# Mutating a nanobody against HI_1627

The target is the RutC family protein HI_1627 from Haemophilus influenzae.

Target sequence: MTIQRILPSARLSEVSIHNNLAYFAGQVPELTIEQNAYEQTKEVLGLIDKLLAKIGSNKSNILTAQIFLADMKDYAQLNQAWDEWVDHVSPPSRATVEAKLADPHWKVEIVIIATC

Starting nanobody, numbered sequentially along the chain: DVQLVESGGGLVQPGGSLRLSCAASGFDFEDYAMGWFRQAPGKEREFIGAIRDDGTYTYYADSEQGRFTISRDNSKNTLYLQMNSLRPEDTAVYYCAKLIRGTSLFRSEEGYDYWGQGTLVTVSS

Modelled complex:
């Protein structure tokens, strides 16, 4: 019984895989931290796509997405980026809530679980 | 063994151009944003700019906008810095660095976990 770790570091693994389920670390913006929530969401979704590809999966295999917004006023900008990106044939389950994030520059954080 | 090796430095006249390279090995280069810094004699390291893992976004320090261009070729595991209109005050050791994933600190040294040894650029008549 083995858990596969993808991109592990001292504090966390970007993805943990067990029984064909992939549990992702929360993804946050890196370089777009001075941009609006639309741009930050685009970066986060791009990071998610690259991690999915690394494990042989894709956005159609996402089971659930938990979205944290620093401010619910950004809900429309989040959805603009999301709607441009999501597989409209196979969209994941999704929840969006307001939360104070670990860095004040982050407007969005997304945690997914996907099959692989 | 993560390694970053800068090259392309040298002596150049004011107004000249130079292209620096940073060869990466020991990690999956395409998974990380990368940064360029420089250190002039007697000064602290100064952030120049950073580029996203897929090369689709670059951020430049305010002082460097317009003269320097950061690019990357993920198929060659190489990061580039194109420097134009060089001035004597650009004389420094230039470093590339690997960004820690999930950090907001890309403009400071603390955001980077691995560094090259640097390449010297001297701008002088």
């Amino acid at each position: 019984m083995t858990i596969q770790r993808i991109l592990p570091s001292a504090r966390l693994s970007e993805v943990s895989i067990h029984n064909n389920l992939a549990y992702f670390a929360g993804q946050v913006p890196e370089l777009t931290i001075e941009q609006n929530a639309y741009e930050q969401t685009k970066e986060v979704l791009g990071l998610i796509d690259k991690l999915l590809a690394k494990i042989g999966s894709n956005k159609s295999n996402i089971l659930t997405a938990q979205i944290f917004l620093a401010d619910m006023k950004d809900y429309a900008q989040l959805n603009q980026a999301w709607d441009e990106w999501v597989d409209h044939v196979s969209p994941p389950s999704r929840a969006t809530v307001e939360a104070k994030l670990a860095d004040p520059h982050w407007k969005v954080e997304i945690v997914i679980i996907a099959t692989c | 063994d993560v390694q970053l090796v800068e090259s392309g430095g040298g002596l150049v006249q004011p107004g000249g151009s130079l292209r620096l390279s940073c060869a990466a090995s020991g990690f999956d280069f395409e998974d990380y944003a990368m940064g360029w810094f420089r250190q002039a004699p007697g000064k602290e390291r100064e952030f120049i700019g950073a580029i996203r893992d897929d090369g689709t976004y670059t951020y430049y320090a305010d002082s460097e906008q317009g003269r320097f261009t950061i690019s990357r070729d993920n198929s060659k595991n190489t990061l580039y810095l194109q420097m134009n209109s060089l001035r004597p005050e650009d004389t420094a050791v230039y470093y590339c660095a690997k960004l820690i994933r999930g950090t907001s600190l890309f403009r400071s040294e603390e955001g980077y976990d691995y560094w090259g040894q640097g390449t010297l650029v001297t701008v002088s008549s």

However plausible they look, all structures and binding effects here are computed, not measured.

## Glutamate 30 to aspartate, aspartate 53 to leucine, tyrosine 57 to phenylalanine, threonine 58 to isoleucine

Together, these mutations in the nanobody's CDR1 and CDR2 loops bring a slight predicted gain. Asp30 forms a salt bridge with the target's helical Lys50, replacing a backbone hydrogen bond, and the binder's Asp31 also pairs with that lysine. Leu53 gives up its predecessor's salt bridge to lie against target Leu47 and Lys50. Phe57 loses a hydrogen bond to target Gln35 but rests along Leu31, Thr32 and Gln35 of that loop, while position 58 makes no lasting contact. No single mutation can take the credit, and this mutant becomes the reference, the design that later mutants build on and are compared with.

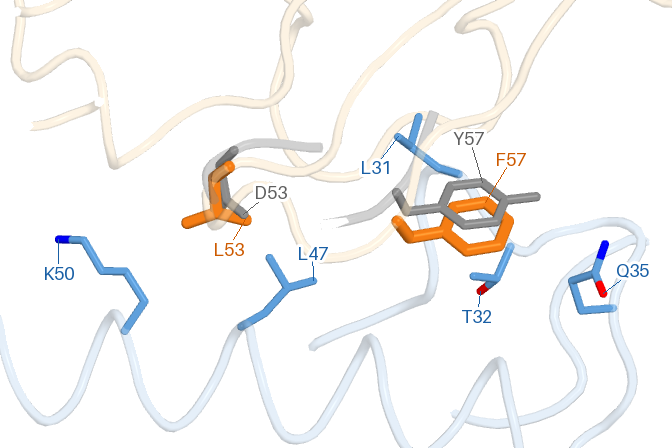
Tyrosine 57 to phenylalanine and aspartate 53 to leucine, with old side chains gray, new ones orange, and target Leu31, Thr32, Gln35, Leu47 and Lys50 blue. Each close-up shows one of several predicted models, with close polar atoms joined by dashes; only those that persist from model to model count as bonds in the text.

## Threonine 103 to tyrosine, phenylalanine 106 to valine

This CDR3 mutant is far less likely to bind, by the model, and is dropped. In the reference, Thr103 only grazes target Pro29 and Glu30, whereas Phe106 sits against target Glu30, Leu31 and Ile33. The mutant cannot be placed reliably. Valine may be too small to cover that largely hydrophobic patch, or tyrosine may crowd the loop.

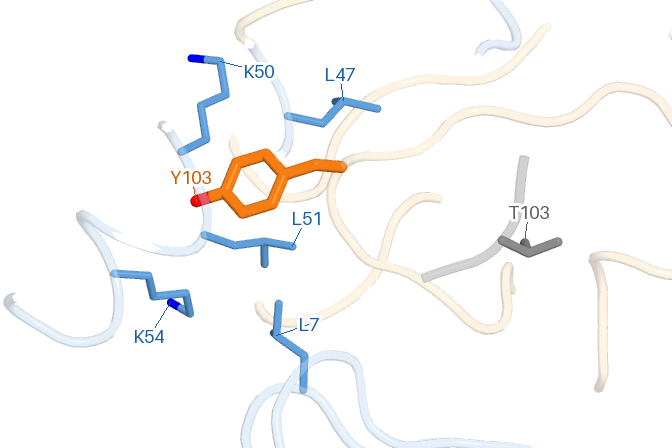
Threonine 103 to tyrosine, with the reference overlaid on the mutant, near target Leu7, Leu47, Lys50, Leu51 and Lys54.

## Threonine 103 to histidine, arginine 107 to lysine

The predicted effect of this CDR3 pair is neutral, so the reference stays. His103 remains at the fringe of the interface, and Lys107 preserves the salt bridge to target Glu34. The binder's Ser104 trades its hydrogen bond with target Asp103 for bonds to target Trp106 and the Pro29 backbone, apparently an even exchange.

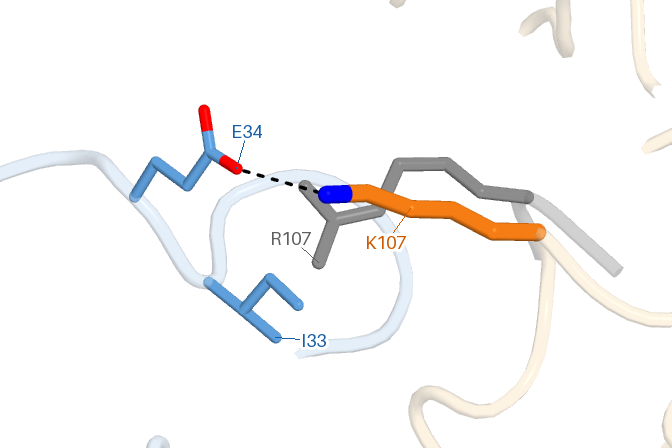
Arginine 107 to lysine beside target Ile33 and Glu34.

## Arginine 107 to histidine

Histidine here leaves predicted binding about the same and is not kept. Shorter and mostly uncharged, it only brushes target Glu34. That salt bridge disappears, as does the one between binder Asp31 and target Lys50, suggesting that neither contributes much.

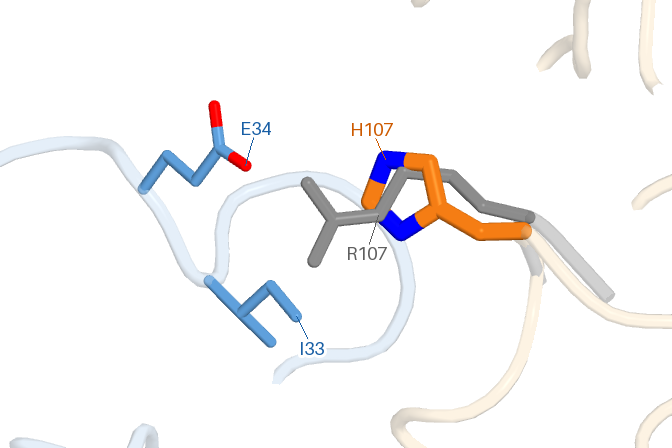
Arginine 107 to histidine beside target Ile33 and Glu34.

## Aspartate 30 to glutamine, arginine 101 to glutamate

These two charge changes give a large predicted loss, and the reference stands. Asp30 normally pairs with target Lys50, while Arg101, in CDR3, lies against target Leu7 and pairs with target Glu14. The mutant's position is uncertain, but neutralizing one charge and reversing the other probably removes both attractions and sets two carboxylates against each other.

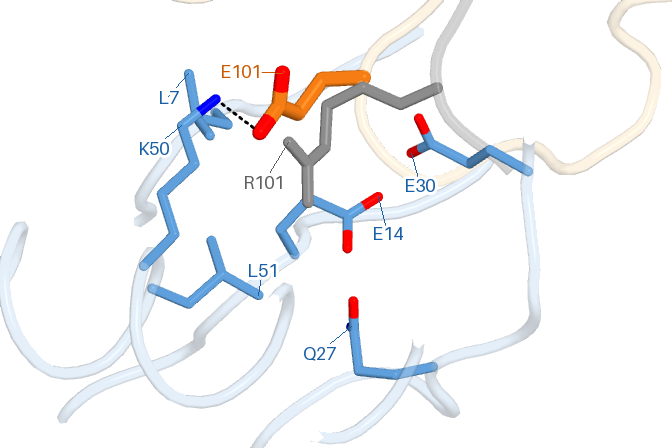
Arginine 101 to glutamate, with target residues including Leu7, Glu14, Gln27 and Glu30.

## Alanine 50 to arginine, phenylalanine 57 to glutamine

The predicted effect of these CDR2 mutations is strongly negative, and neither is kept. Both original residues touch target Leu31, and the model finds no trustworthy arrangement without them. A long, charged arginine may not fit the alanine's space, and polar glutamine is probably a poorer partner for leucine than an aromatic ring.

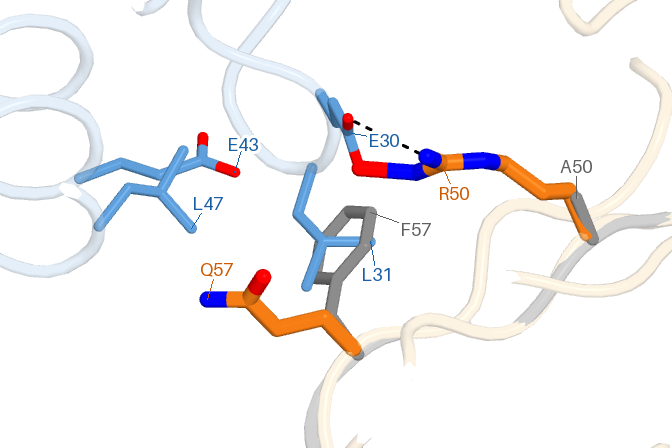
Phenylalanine 57 to glutamine and alanine 50 to arginine, with the reference overlaid on the mutant, near target Glu30, Leu31, Glu43 and Leu47.

## Glycine 55 to serine

With serine at this CDR2 position, the nanobody is more likely to bind, by the model. Neither residue makes a stable target contact, so the benefit seems indirect. Binder Arg52 now reaches target Leu31 and hydrogen-bonds to the backbone of target Glu43, while binder Arg101 adds a hydrogen bond to target Gln27. Serine, being less flexible than glycine, may steady the loop. This mutant becomes the reference.

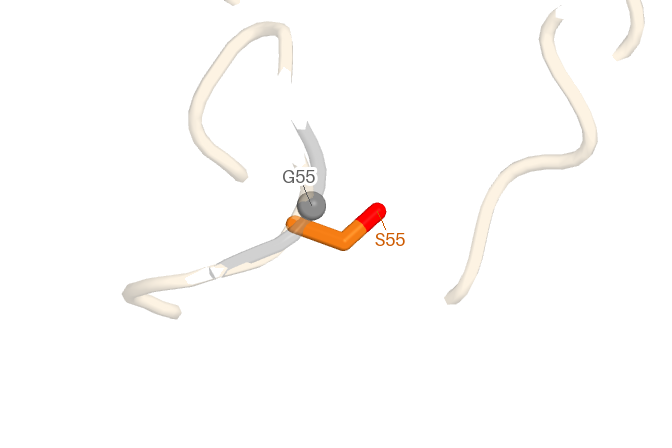
Glycine 55 to serine, with no target residue close enough to draw.

## Aspartate 30 to glutamate, arginine 107 to lysine

These conservative mutations produce no appreciable predicted change and are set aside. Glu30 keeps the salt bridge to target Lys50, and Lys107 the one to target Glu34. Contacts shift both ways elsewhere, but either acid appears to serve at position 30.

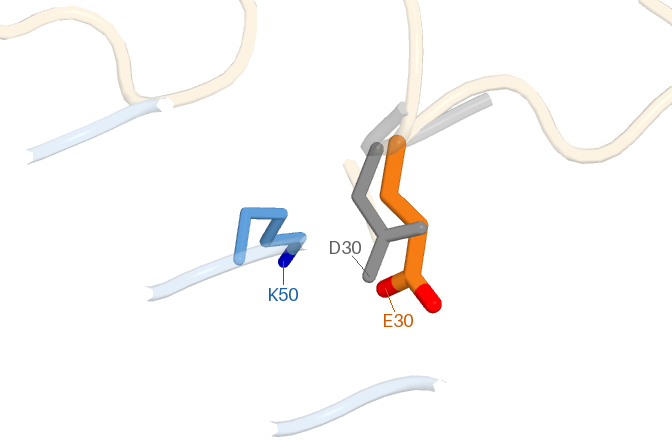
Aspartate 30 to glutamate beside target Lys50.

## Leucine 53 to tryptophan, phenylalanine 106 to histidine

A large predicted loss follows from this pair, leaving the reference in place. There, Leu53 leans on target Lys50 and Phe106 covers target Glu30, Leu31 and Ile33. With no dependable structure for the mutant, the cause is open: tryptophan may be too bulky beside the helix, or histidine too polar for the loop's hydrophobic side chains.

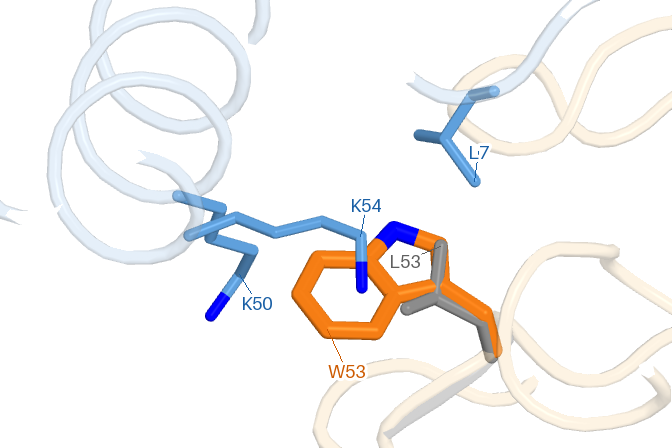
Leucine 53 to tryptophan, with the reference overlaid on the mutant, near target Leu7, Lys50 and Lys54.

## Arginine 52 to threonine, phenylalanine 57 to tyrosine

For this CDR2 pair the predicted effect is positive, and both mutations enter the reference. Thr52 still touches target Leu31 and Glu43, though without arginine's salt bridge and hydrogen bond. Tyr57 keeps the ring's contacts and restores the hydrogen bond to target Gln35. Binder Leu53 settles against target Leu47, while binder Tyr59 loses its hold on target Glu34. A closer fit of the loop may outweigh the lost polar contacts.

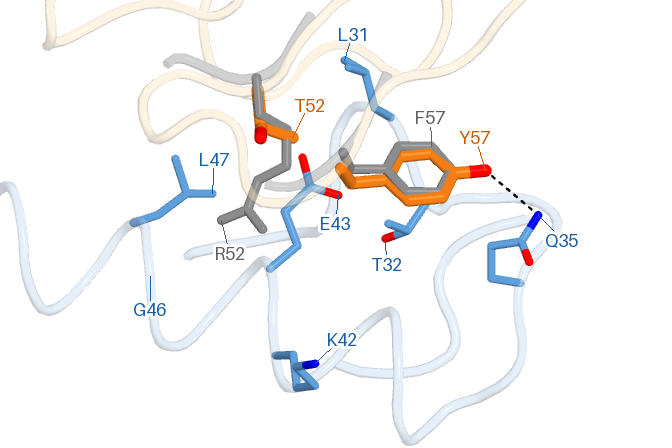
Phenylalanine 57 to tyrosine and arginine 52 to threonine, with target residues including Leu31, Thr32, Gln35, Glu43 and Leu47.

## Aspartate 30 to tyrosine, tyrosine 59 to histidine, glycine 102 to valine, threonine 103 to methionine

Spread across all three CDRs, these mutations make binding far less likely, by the model, and are discarded. Tyr30 touches target Lys50 but cannot form a salt bridge, and binder Arg101 loses its hydrogen bond to target Gln27. Val102 retains the backbone hydrogen bond to target Glu30, and positions 59 and 103 stay peripheral. The missing charge may contribute, but the contacts do not fully explain so large a drop.

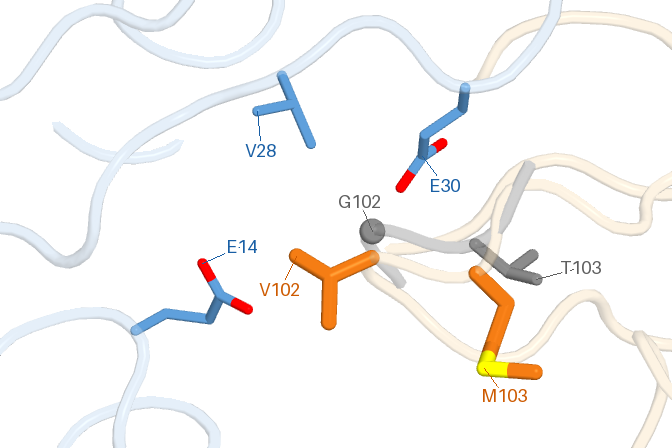
Glycine 102 to valine and threonine 103 to methionine near target Glu14, Val28 and Glu30.

## Phenylalanine 106 to tyrosine

Adding this hydroxyl leaves the nanobody about as likely to bind, by the model, so phenylalanine stays. The ring still covers target Leu31 and Ile33 and gains a hydrogen bond to target Glu34. Meanwhile, binder Tyr57 exchanges its contact with target Leu31 and hydrogen bond to target Gln35 for contacts with target Glu39, perhaps offsetting any benefit.

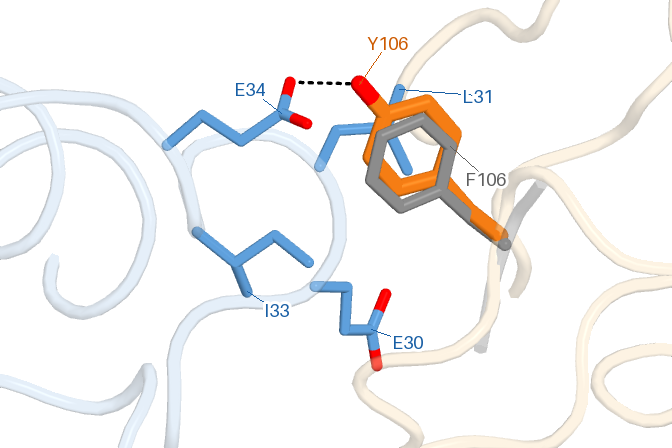
Phenylalanine 106 to tyrosine among target Glu30, Leu31, Ile33 and Glu34.

## Aspartate 30 to alanine, threonine 52 to arginine

This combination yields a predicted loss and is not carried forward. Ala30 lets go of target Lys50. Arg52 regains its salt bridge to target Glu43, but among other shifts, binder Leu53 leaves target Leu47. The restored ion pair seems unable to compensate for the missing acid and altered packing.

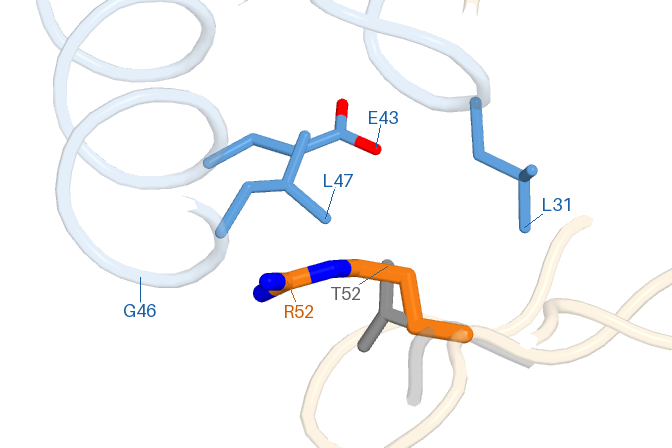
Threonine 52 to arginine near target Leu31, Glu43, Gly46 and Leu47.

## Leucine 53 to aspartate, serine 55 to glycine, leucine 105 to glycine, arginine 107 to lysine

The predicted effect of these CDR2 and CDR3 mutations is negative, and the reference holds. Asp53 only skims target Leu47 and Lys50, where leucine fits closely, and binder Thr52 parts from target Glu43. Lys107 keeps its salt bridge to target Glu34, while positions 55 and 105 have no persistent contact before or after. Lost hydrophobic contact and more flexible loops are both plausible causes.

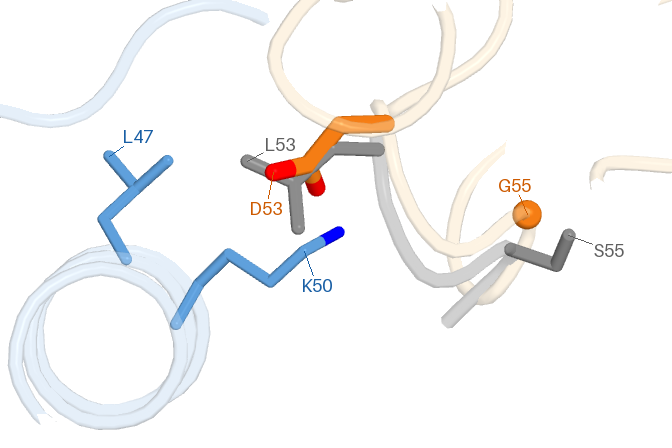
Leucine 53 to aspartate and serine 55 to glycine, with target Leu47 and Lys50.

## The final design and what the target asks for

The best design comes from the mutant that introduces Thr52 and restores Tyr57. By the model, it is far more likely to bind than the start. Its net mutations are glutamate 30 to aspartate, arginine 52 to threonine, aspartate 53 to leucine, glycine 55 to serine and threonine 58 to isoleucine.

Final sequence: DVQLVESGGGLVQPGGSLRLSCAASGFDFDDYAMGWFRQAPGKEREFIGAITLDSTYIYYADSEQGRFTISRDNSKNTLYLQMNSLRPEDTAVYYCAKLIRGTSLFRSEEGYDYWGQGTLVTVSS

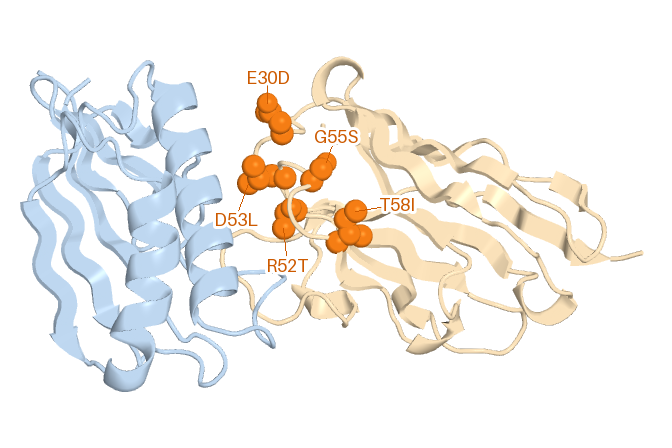
The final complex, with the target pale blue, the binder pale orange and side chains that differ from the start as orange spheres.

The predictions favor acidic CDR1 residues facing the target's helical lysines: aspartate or glutamate at 30 for Lys50, with Asp28 and Asp31, never varied, meeting Lys54. In CDR3, they favor keeping the positive Arg101 opposite target Glu14.

Around target Leu31, they favor phenylalanine or tyrosine at binder positions 57 and 106, alongside the small Ala50. The preferred CDR2 also has a compact Thr52, a hydrophobic Leu53 against target Leu47 and Lys50, and Ser55, which helps without a stable contact of its own. Binder position 107 is tolerant, accepting arginine, lysine or histidine.

The predictions argue against removing the acid at binder position 30, reversing the charge at 101, placing very bulky residues at 50 or 53, or using smaller or more polar substitutes for phenylalanine and tyrosine at 57 and 106. These warnings come from combined mutations, so each position's share remains an inference.